Side-chain swaps in a nanobody against a pyridoxamine 5'-phosphate oxidase family protein

The target, from Eubacteriales Family XIII. Incertae Sedis, had the sequence: MKEIINFLEQNKFGNLATSADGQPYVRPFEYGFKTDDGVFFYTSDDKAVYSQLQSNPKASFCATDENLTYVQLTGDVKFTDDKKYKDMMIQNSRNASKIYQSADNPQFKVFYMPHGHAMMHKHEGGYVCDENF

The starting nanobody had the sequence: QVQLQESGGGLVQAGGSLRLSCAASGSISSNKNNGWYRQAPGKQRELVAAIFTKGDTFYANSVKGRFTISRDNAANTVYLQMNSLKPEDTAVYYCNVFEKLSSGRTGEYWGQGTQVTVSS

Predicted complex (target, then binder):
């Protein structure tokens, strides 16, 4: 898991996949941070991804570097009202800080994968690393 | 009803240490996140340190290596050990608890705050 998290810290921007009523959706997305509680992301309650996750709380995140190495995270998601994670997101993401300014912004929502499956694939050599978390 | 009471604040010279305590009265679930916030005059309240349900900790960059959060679940008390204090640490310090009940309901509690003043 350390190698996968280090990759995500170096390659924070990827794509998040969701689904609603059997229809897949995907959009650019930012990895936040990891704790022992899970992997954390943020969104706004006025975006389609928020409604999709409310109706079907499942997601997959994929980030790729310039060498075509990629990491995929897959799991169920939960939203949290605990302001401490919102404060941490503001400190860990320049974009979140710029968009929402503070953890008190009512549109600012933090969600996380408490557990799931993590996979890393290195294009050169075909190396694959699979882990549950 | 859960109530939080901070203690251990006061006046200390730069380079000194203080230990803050936050005692909870009432019943709090084991599924809880604890935090210490501070607010200096004219500034926004900021998260200083947190300890989460599974024991992970977080520290603001301005206090890393100097402050340590810890928790005694049996005593329903959270501590903030503050070492190598600087005048910039002068603020009112607030403890915070967020809990998730077995029913799925949540609770958020704040203390009234304790003043920390660091003289140069």
């Amino acid at each position: 898991m350390k190698e996968i998290i280090n990759f995500l810290e170096q390659n924070k921007f990827g794509n998040l996949a969701t689904s609603a009523d059997g229809q897949p959706y995907v959009r650019p997305f930012e990895y936040g941070f990891k704790t022992d509680d899970g992997v954390f992301f943020y969104t706004s309650d006025d975006k389609a991804v928020y409604s999709q996750l409310q109706s079907n709380p499942k997601a997959s995140f994929c980030a790729t570097d310039e060498n075509l190495t990629y990491v995929q995270l897959t799991g169920d998601v939960k939203f949290t009202d605990d302001k401490k994670y919102k404060d941490m997101m503001i400190q860990n993401s320049r974009n979140a800080s710029k968009i929402y300014q503070s953890a008190d912004n009512p549109q600012f929502k933090v969600f996380y994968m408490p557990h799931g499956h993590a996979m890393m694939h290195k294009h050169e050599g075909g190396y694959v690393c699979d882990e549950n978390f | 009803q859960v109530q939080l009471q901070e203690s251990g604040g006061g006046l200390v010279q730069a380079g000194g240490s203080l230990r803050l305590s936050c005692a909870a009265s009432g019943s709090i679930s084991s599924n809880k996140n604890n935090g210490w916030y501070r607010q200096a005059p004219g500034k926004q309240r900021e998260l200083v340190a947190a300890i989460f349900t599974k024991g992970d900790t977080f520290y603001a960059n301005s206090v890393k290596g100097r402050f340590t959060i810890s928790r005694d679940n049996a005593a329903n008390t959270v501590y903030l050990q503050m070492n190598s204090l600087k005048p910039e640490d002068t603020a009112v310090y607030y403890c915070n608890v967020f809990e998730k009940l077995s029913s799925g309901r949540t609770g958020e509690y704040w203390g009234q705050g304790t003043q920390v003043t660091v003289s140069s």

The site on the target combined a helical stretch (K83, K84, Y85, D87, M88 and Q91), the acidic loop residues D81 and D82 just before it, and a second patch where T35 of a strand led into D36 and D37. Numbering runs sequentially along each chain and follows no antibody scheme. All structures and outcomes here were computed, and no binding was measured. Each round altered the parent sequence, meaning the best design up to that point.

In round 1, swapping D to S at position 56, in CDR2, was predicted to destabilize the complex greatly. The parent's D56 lay against target T35 and D36 and hydrogen-bonded to the D36 backbone, despite the like charges. The serine variant could not be placed reliably, which suggested that this bond mattered more than relief from repulsion.

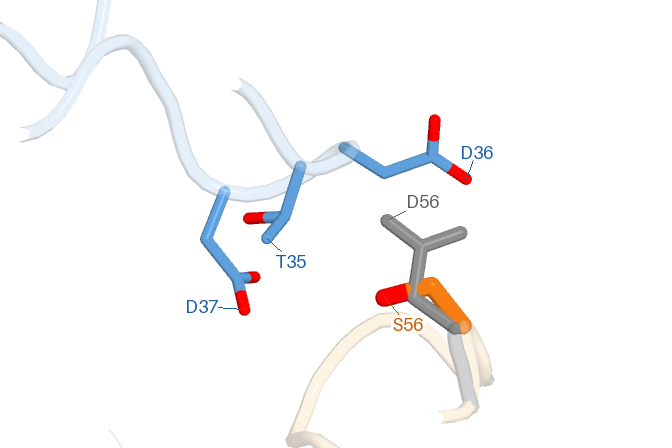
D to S at position 56, overlaid on the parent's pose near target T35, D36 and D37, with the old side chain gray, the new one orange and target residues blue. Here and below, any dashes link polar atoms that lie close in one sampled model; some don't hold up in repeat predictions, and the text doesn't count them.

Round 2 combined N to D at position 34, in CDR1, with F to D at position 98, in CDR3, and left expected affinity about the same. Residue 34 only grazed target K84 in either form. F98 had rested on target D81 and D82, whereas D98 formed a salt bridge with K84 but sat close to the negative D82. Binder N33 gained contact with K84, Y37 moved from K84 to K83, and F58 lost Q91. Gains and losses may have cancelled, and the parent was retained.

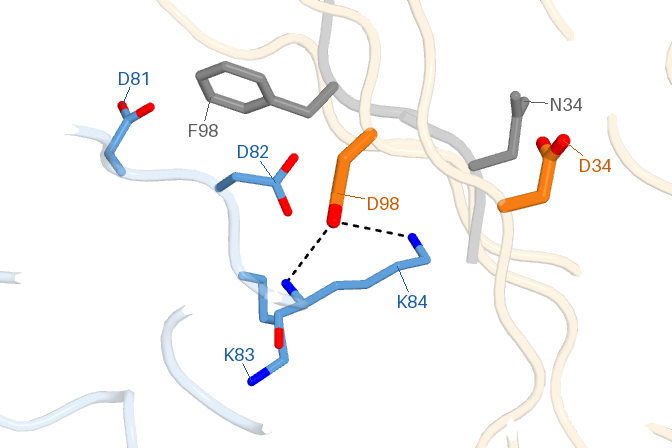
F to D at position 98 and N to D at position 34, with target D81, D82, K83 and K84.

Round 3 swapped F to L at position 52, in CDR2, and was predicted to destabilize the complex. The phenylalanine had packed against target Y85 and M88. With leucine the binding mode became uncertain, perhaps because this parent depended on the ring's broader surface.

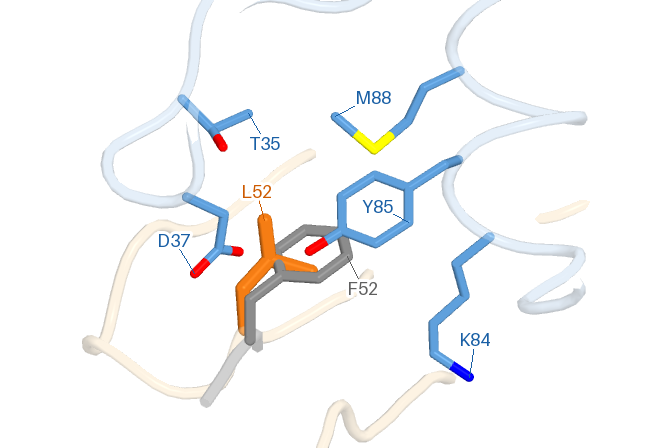
F to L at position 52, with target T35, D37, K84, Y85 and M88.

In round 4, G to L at position 35, in CDR1, together with A to Y at position 50, in CDR2, was expected to reduce affinity sharply. Both small residues had lain at the edge of contact with target K84, and no dependable complex emerged after their enlargement. Crowding of the lysine was plausible, although either swap could have been responsible.

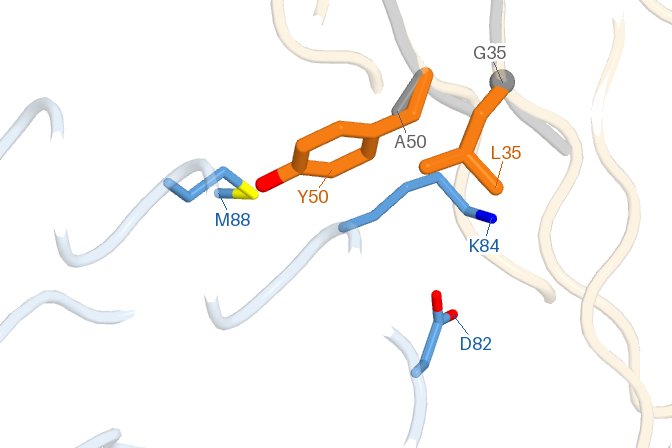
A to Y at position 50 and G to L at position 35, overlaid on the parent's pose with target D82, K84 and M88.

Round 5 tested D to H at position 56, which was predicted to destabilize the complex severely. Histidine can form hydrogen bonds, but its ring is bulkier than a carboxylate and presumably could not reproduce the fit against target T35 and D36. Its placement remained unresolved.

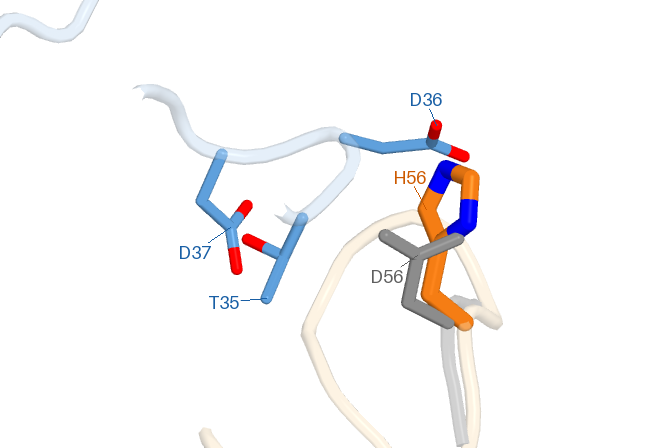
D to H at position 56, overlaid on the parent's pose with target T35, D36 and D37.

Round 6 paired A to D at position 50 with E to V at position 108, in CDR3, and a large reduction in affinity was expected. A50 had just reached target K84, while E108 had no consistent partner. An acid near lysine might seem favorable, but burying a charge in a tight space can be costly. The variant had no trustworthy pose, and the two effects could not be separated.

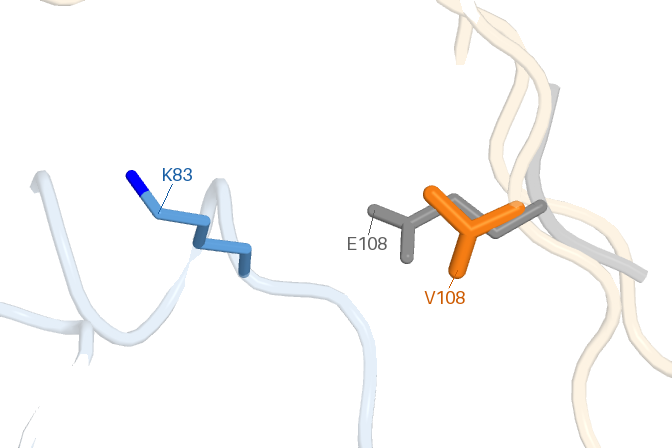
E to V at position 108, overlaid on the parent's pose with target K83.

In round 7, D to R at position 56 was predicted to destabilize the complex greatly. Arginine offered a charge complementary to target D36, yet gave no well-defined arrangement. Unlike aspartate, its side chain cannot accept a hydrogen bond from a backbone NH, so local geometry may have outweighed net charge.

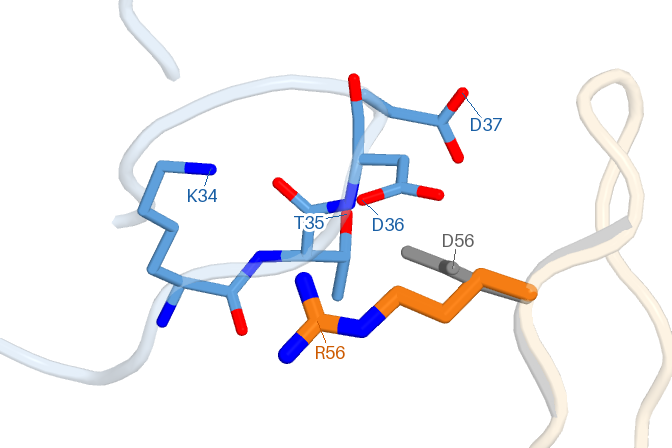
D to R at position 56, overlaid on the parent's pose with target K34, T35, D36 and D37.

Round 8 introduced N to G at position 33, in CDR1, and F to R at position 52, a pair expected to reduce affinity markedly. Glycine removed the amide that hydrogen-bonded to target D82, and arginine put a charge where a ring had met Y85 and M88. Either could explain why the variant found no convincing placement.

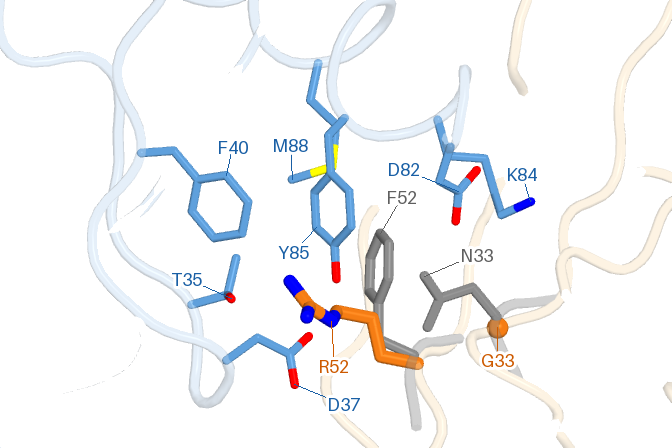
F to R at position 52 and N to G at position 33, overlaid on the parent's pose with target T35, D37, F40, D82, K84, Y85 and M88.

Round 9 swapped Y for the F at position 98, and this was predicted to stabilize the complex greatly. Tyrosine kept the packing on target D81 and D82. Elsewhere, the backbones of binder Y59 and N61, and the N61 side chain, gained hydrogen bonds to target Q91. A hydroxyl may suit an acidic loop better than a bare ring, but it showed no bond of its own, so the benefit may have come from a reseating of the nanobody. This variant became the parent sequence.

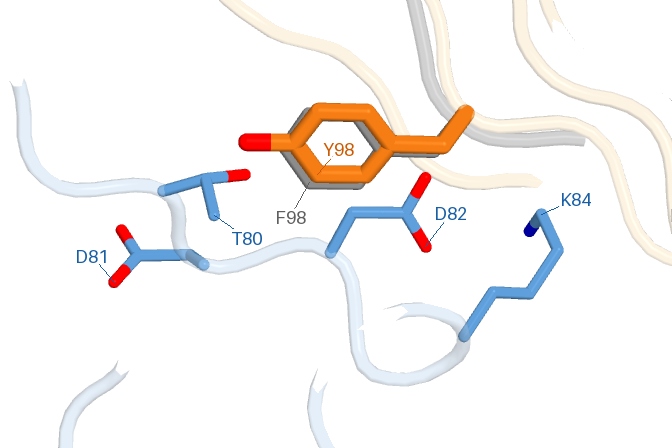
F to Y at position 98, with target T80, D81, D82 and K84.

In round 10, N to L at position 33 was expected to reduce affinity steeply. In this parent, N33 hydrogen-bonded to both target D82 and Y85. Leucine is similar in size but can make neither bond, which probably accounted for the absence of a credible complex.

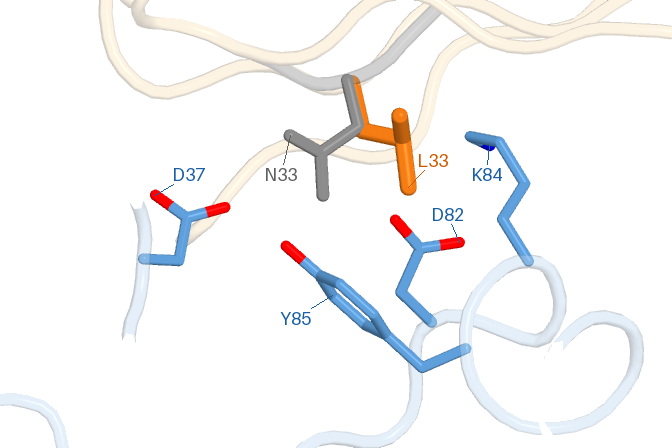
N to L at position 33, overlaid on the parent's pose with target D37, D82, K84 and Y85.

Round 11 combined N to D at position 34 with F to L at position 52, and was predicted to stabilize the complex. F52 had contacted target K84, Y85 and M88, while L52 settled against T35 and Y85. D34 still only brushed K84, though its charge may have complemented the lysine, and binder N33 now packed against K84. Because the same leucine had been unfavorable in round 3, its effect appeared to depend on D34, Y98 or both. Neither swap could be credited alone, and both were carried forward.

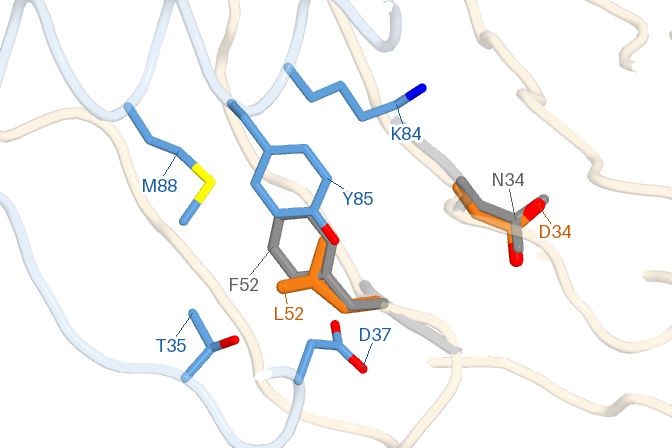
F to L at position 52 and N to D at position 34, with target T35, D37, K84, Y85 and M88.

Round 12, S to G at position 103 in CDR3, made no appreciable difference to predicted stability. Neither residue maintained contact with the target, and serine was kept.

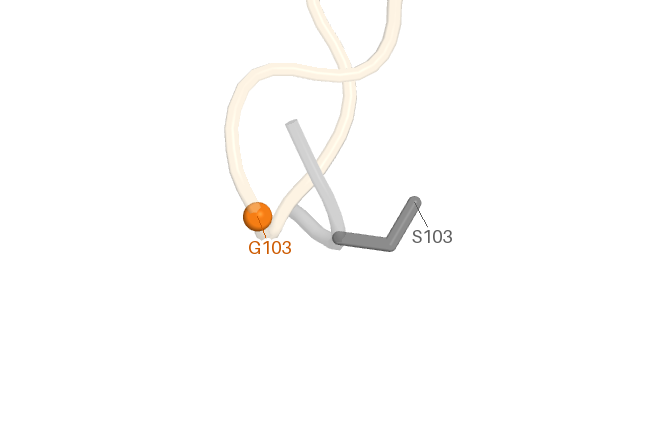
S to G at position 103, with no target residue near enough to draw.

In round 13, T to S at position 53, in CDR2, was expected to enhance affinity. Threonine had no lasting contact, and serine made only a glancing one with target D37. That did little to explain the gain, though losing a methyl group may have eased the loop's fit. S53 joined the parent sequence.

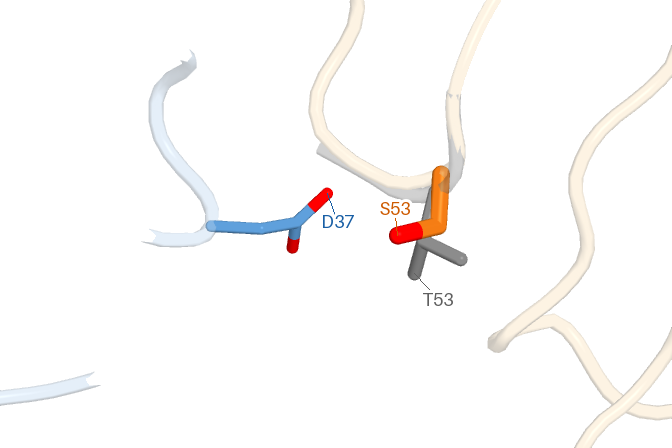
T to S at position 53, with target D37.

Round 14 brought together G to W at position 35 and D to K at position 56, and strong destabilization was predicted. Tryptophan added bulk beside target K84, while lysine replaced the aspartate bonded to the D36 backbone. No reliable pose resulted. Earlier rounds suggested that losing D56 could suffice, leaving the tryptophan's share unknown.

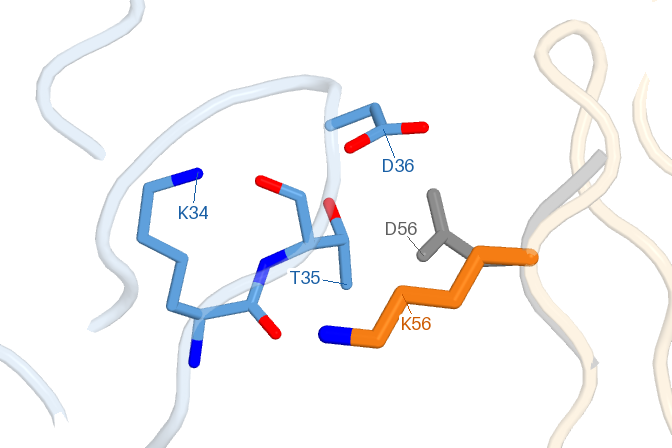
D to K at position 56 and G to W at position 35, overlaid on the parent's pose with target K34, T35 and D36.

In round 15, Y to F at position 59, in CDR2, left expected affinity essentially unchanged. The hydrogen bond to target Q91 came from the binder's backbone and survived removal of the hydroxyl. The parent kept its tyrosine.

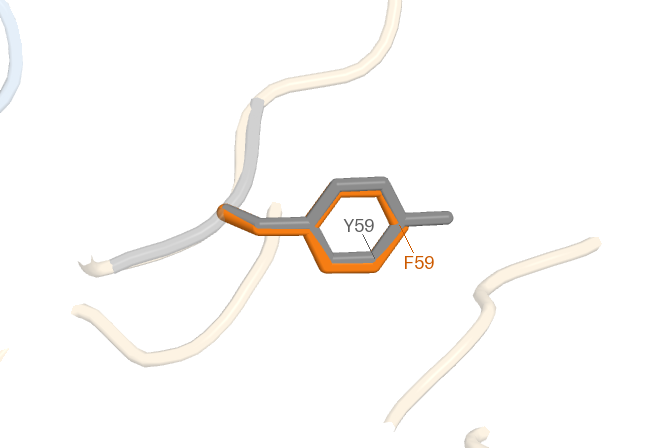
Y to F at position 59, with no target residue near enough to draw.

Round 16 swapped Y to G at position 98 and was predicted to destabilize the complex. The ring's packing on target D81 and D82 gave way to faint contact with D82 and K84. Binder N33 lost its bond to Y85, Y59 its bond to Q91, and L47 its contact with K84. New packing by N33 and Y37 apparently did not compensate, suggesting that the tyrosine helped to position the whole interface.

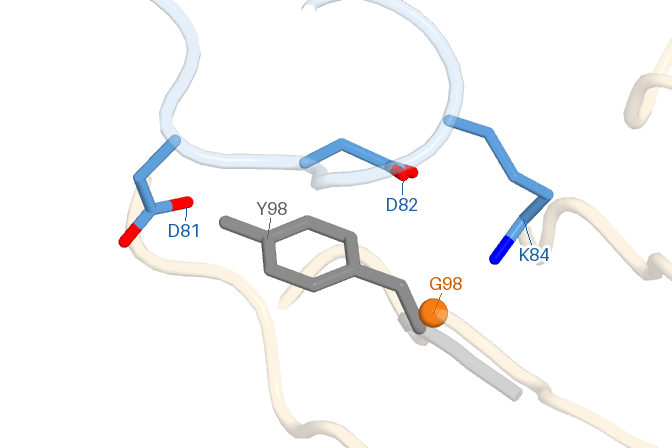
Y to G at position 98, with target D81, D82 and K84.

In round 17, S to N at position 53 with Y to L at position 98 was expected to reduce affinity greatly. Asparagine enlarged the residue near target D37, and leucine removed the ring from D81 and D82. The variant's position on the target was uncertain, and neither swap could be singled out.

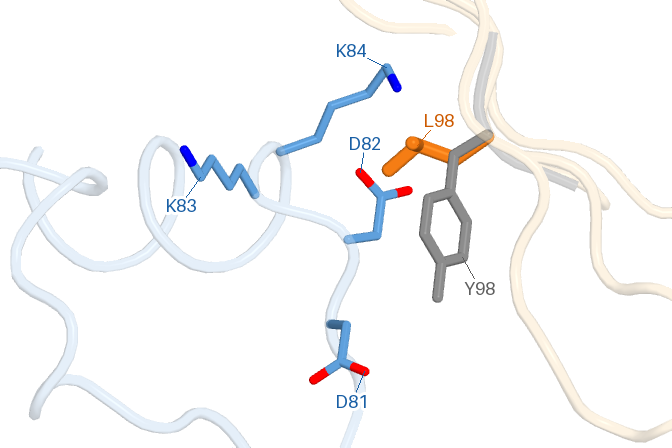
Y to L at position 98, overlaid on the parent's pose with target D81, D82, K83 and K84.

The best design was therefore that of round 13, which carried D34, L52, S53 and Y98. It had a confidently modelled interface and was predicted to form a far more stable complex than the starting nanobody.

Its sequence was: QVQLQESGGGLVQAGGSLRLSCAASGSISSNKNDGWYRQAPGKQRELVAAILSKGDTFYANSVKGRFTISRDNAANTVYLQMNSLKPEDTAVYYCNVYEKLSSGRTGEYWGQGTQVTVSS

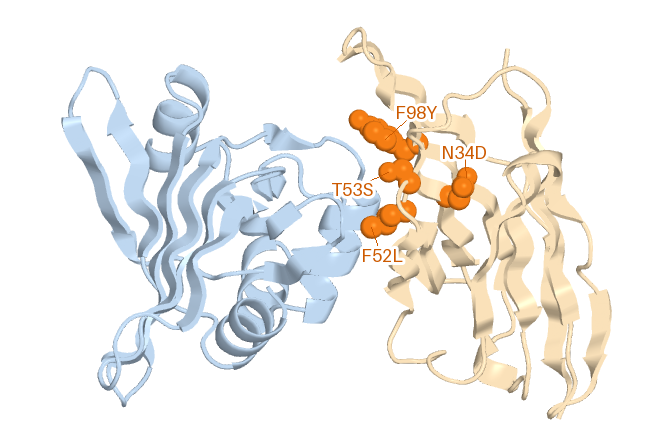
The whole final complex, with the target pale blue, the binder pale orange and side chains that differ from the start as orange spheres.

Overall, the predictions favored a binder with aspartate at position 56 against target T35 and D36, asparagine at 33 bonding to D82 and Y85, and tyrosine at 98 resting on D81 and D82. Leucine at 52 was favored only in the company of D34 and Y98, and serine was preferred to threonine at 53. Binder Y37, L47 and N96 held target K84 or D87, K54 met D36, F58 covered M88 and Q91, and N61 and the backbone of residue 59 bonded to Q91, although of these only position 59 was varied. The predictions argued against replacing D56, even with a complementary charge, making position 33 nonpolar, or stripping position 98 to glycine. Less certainly, since those swaps came in pairs, they favored keeping positions 35 and 50 small beside target K84.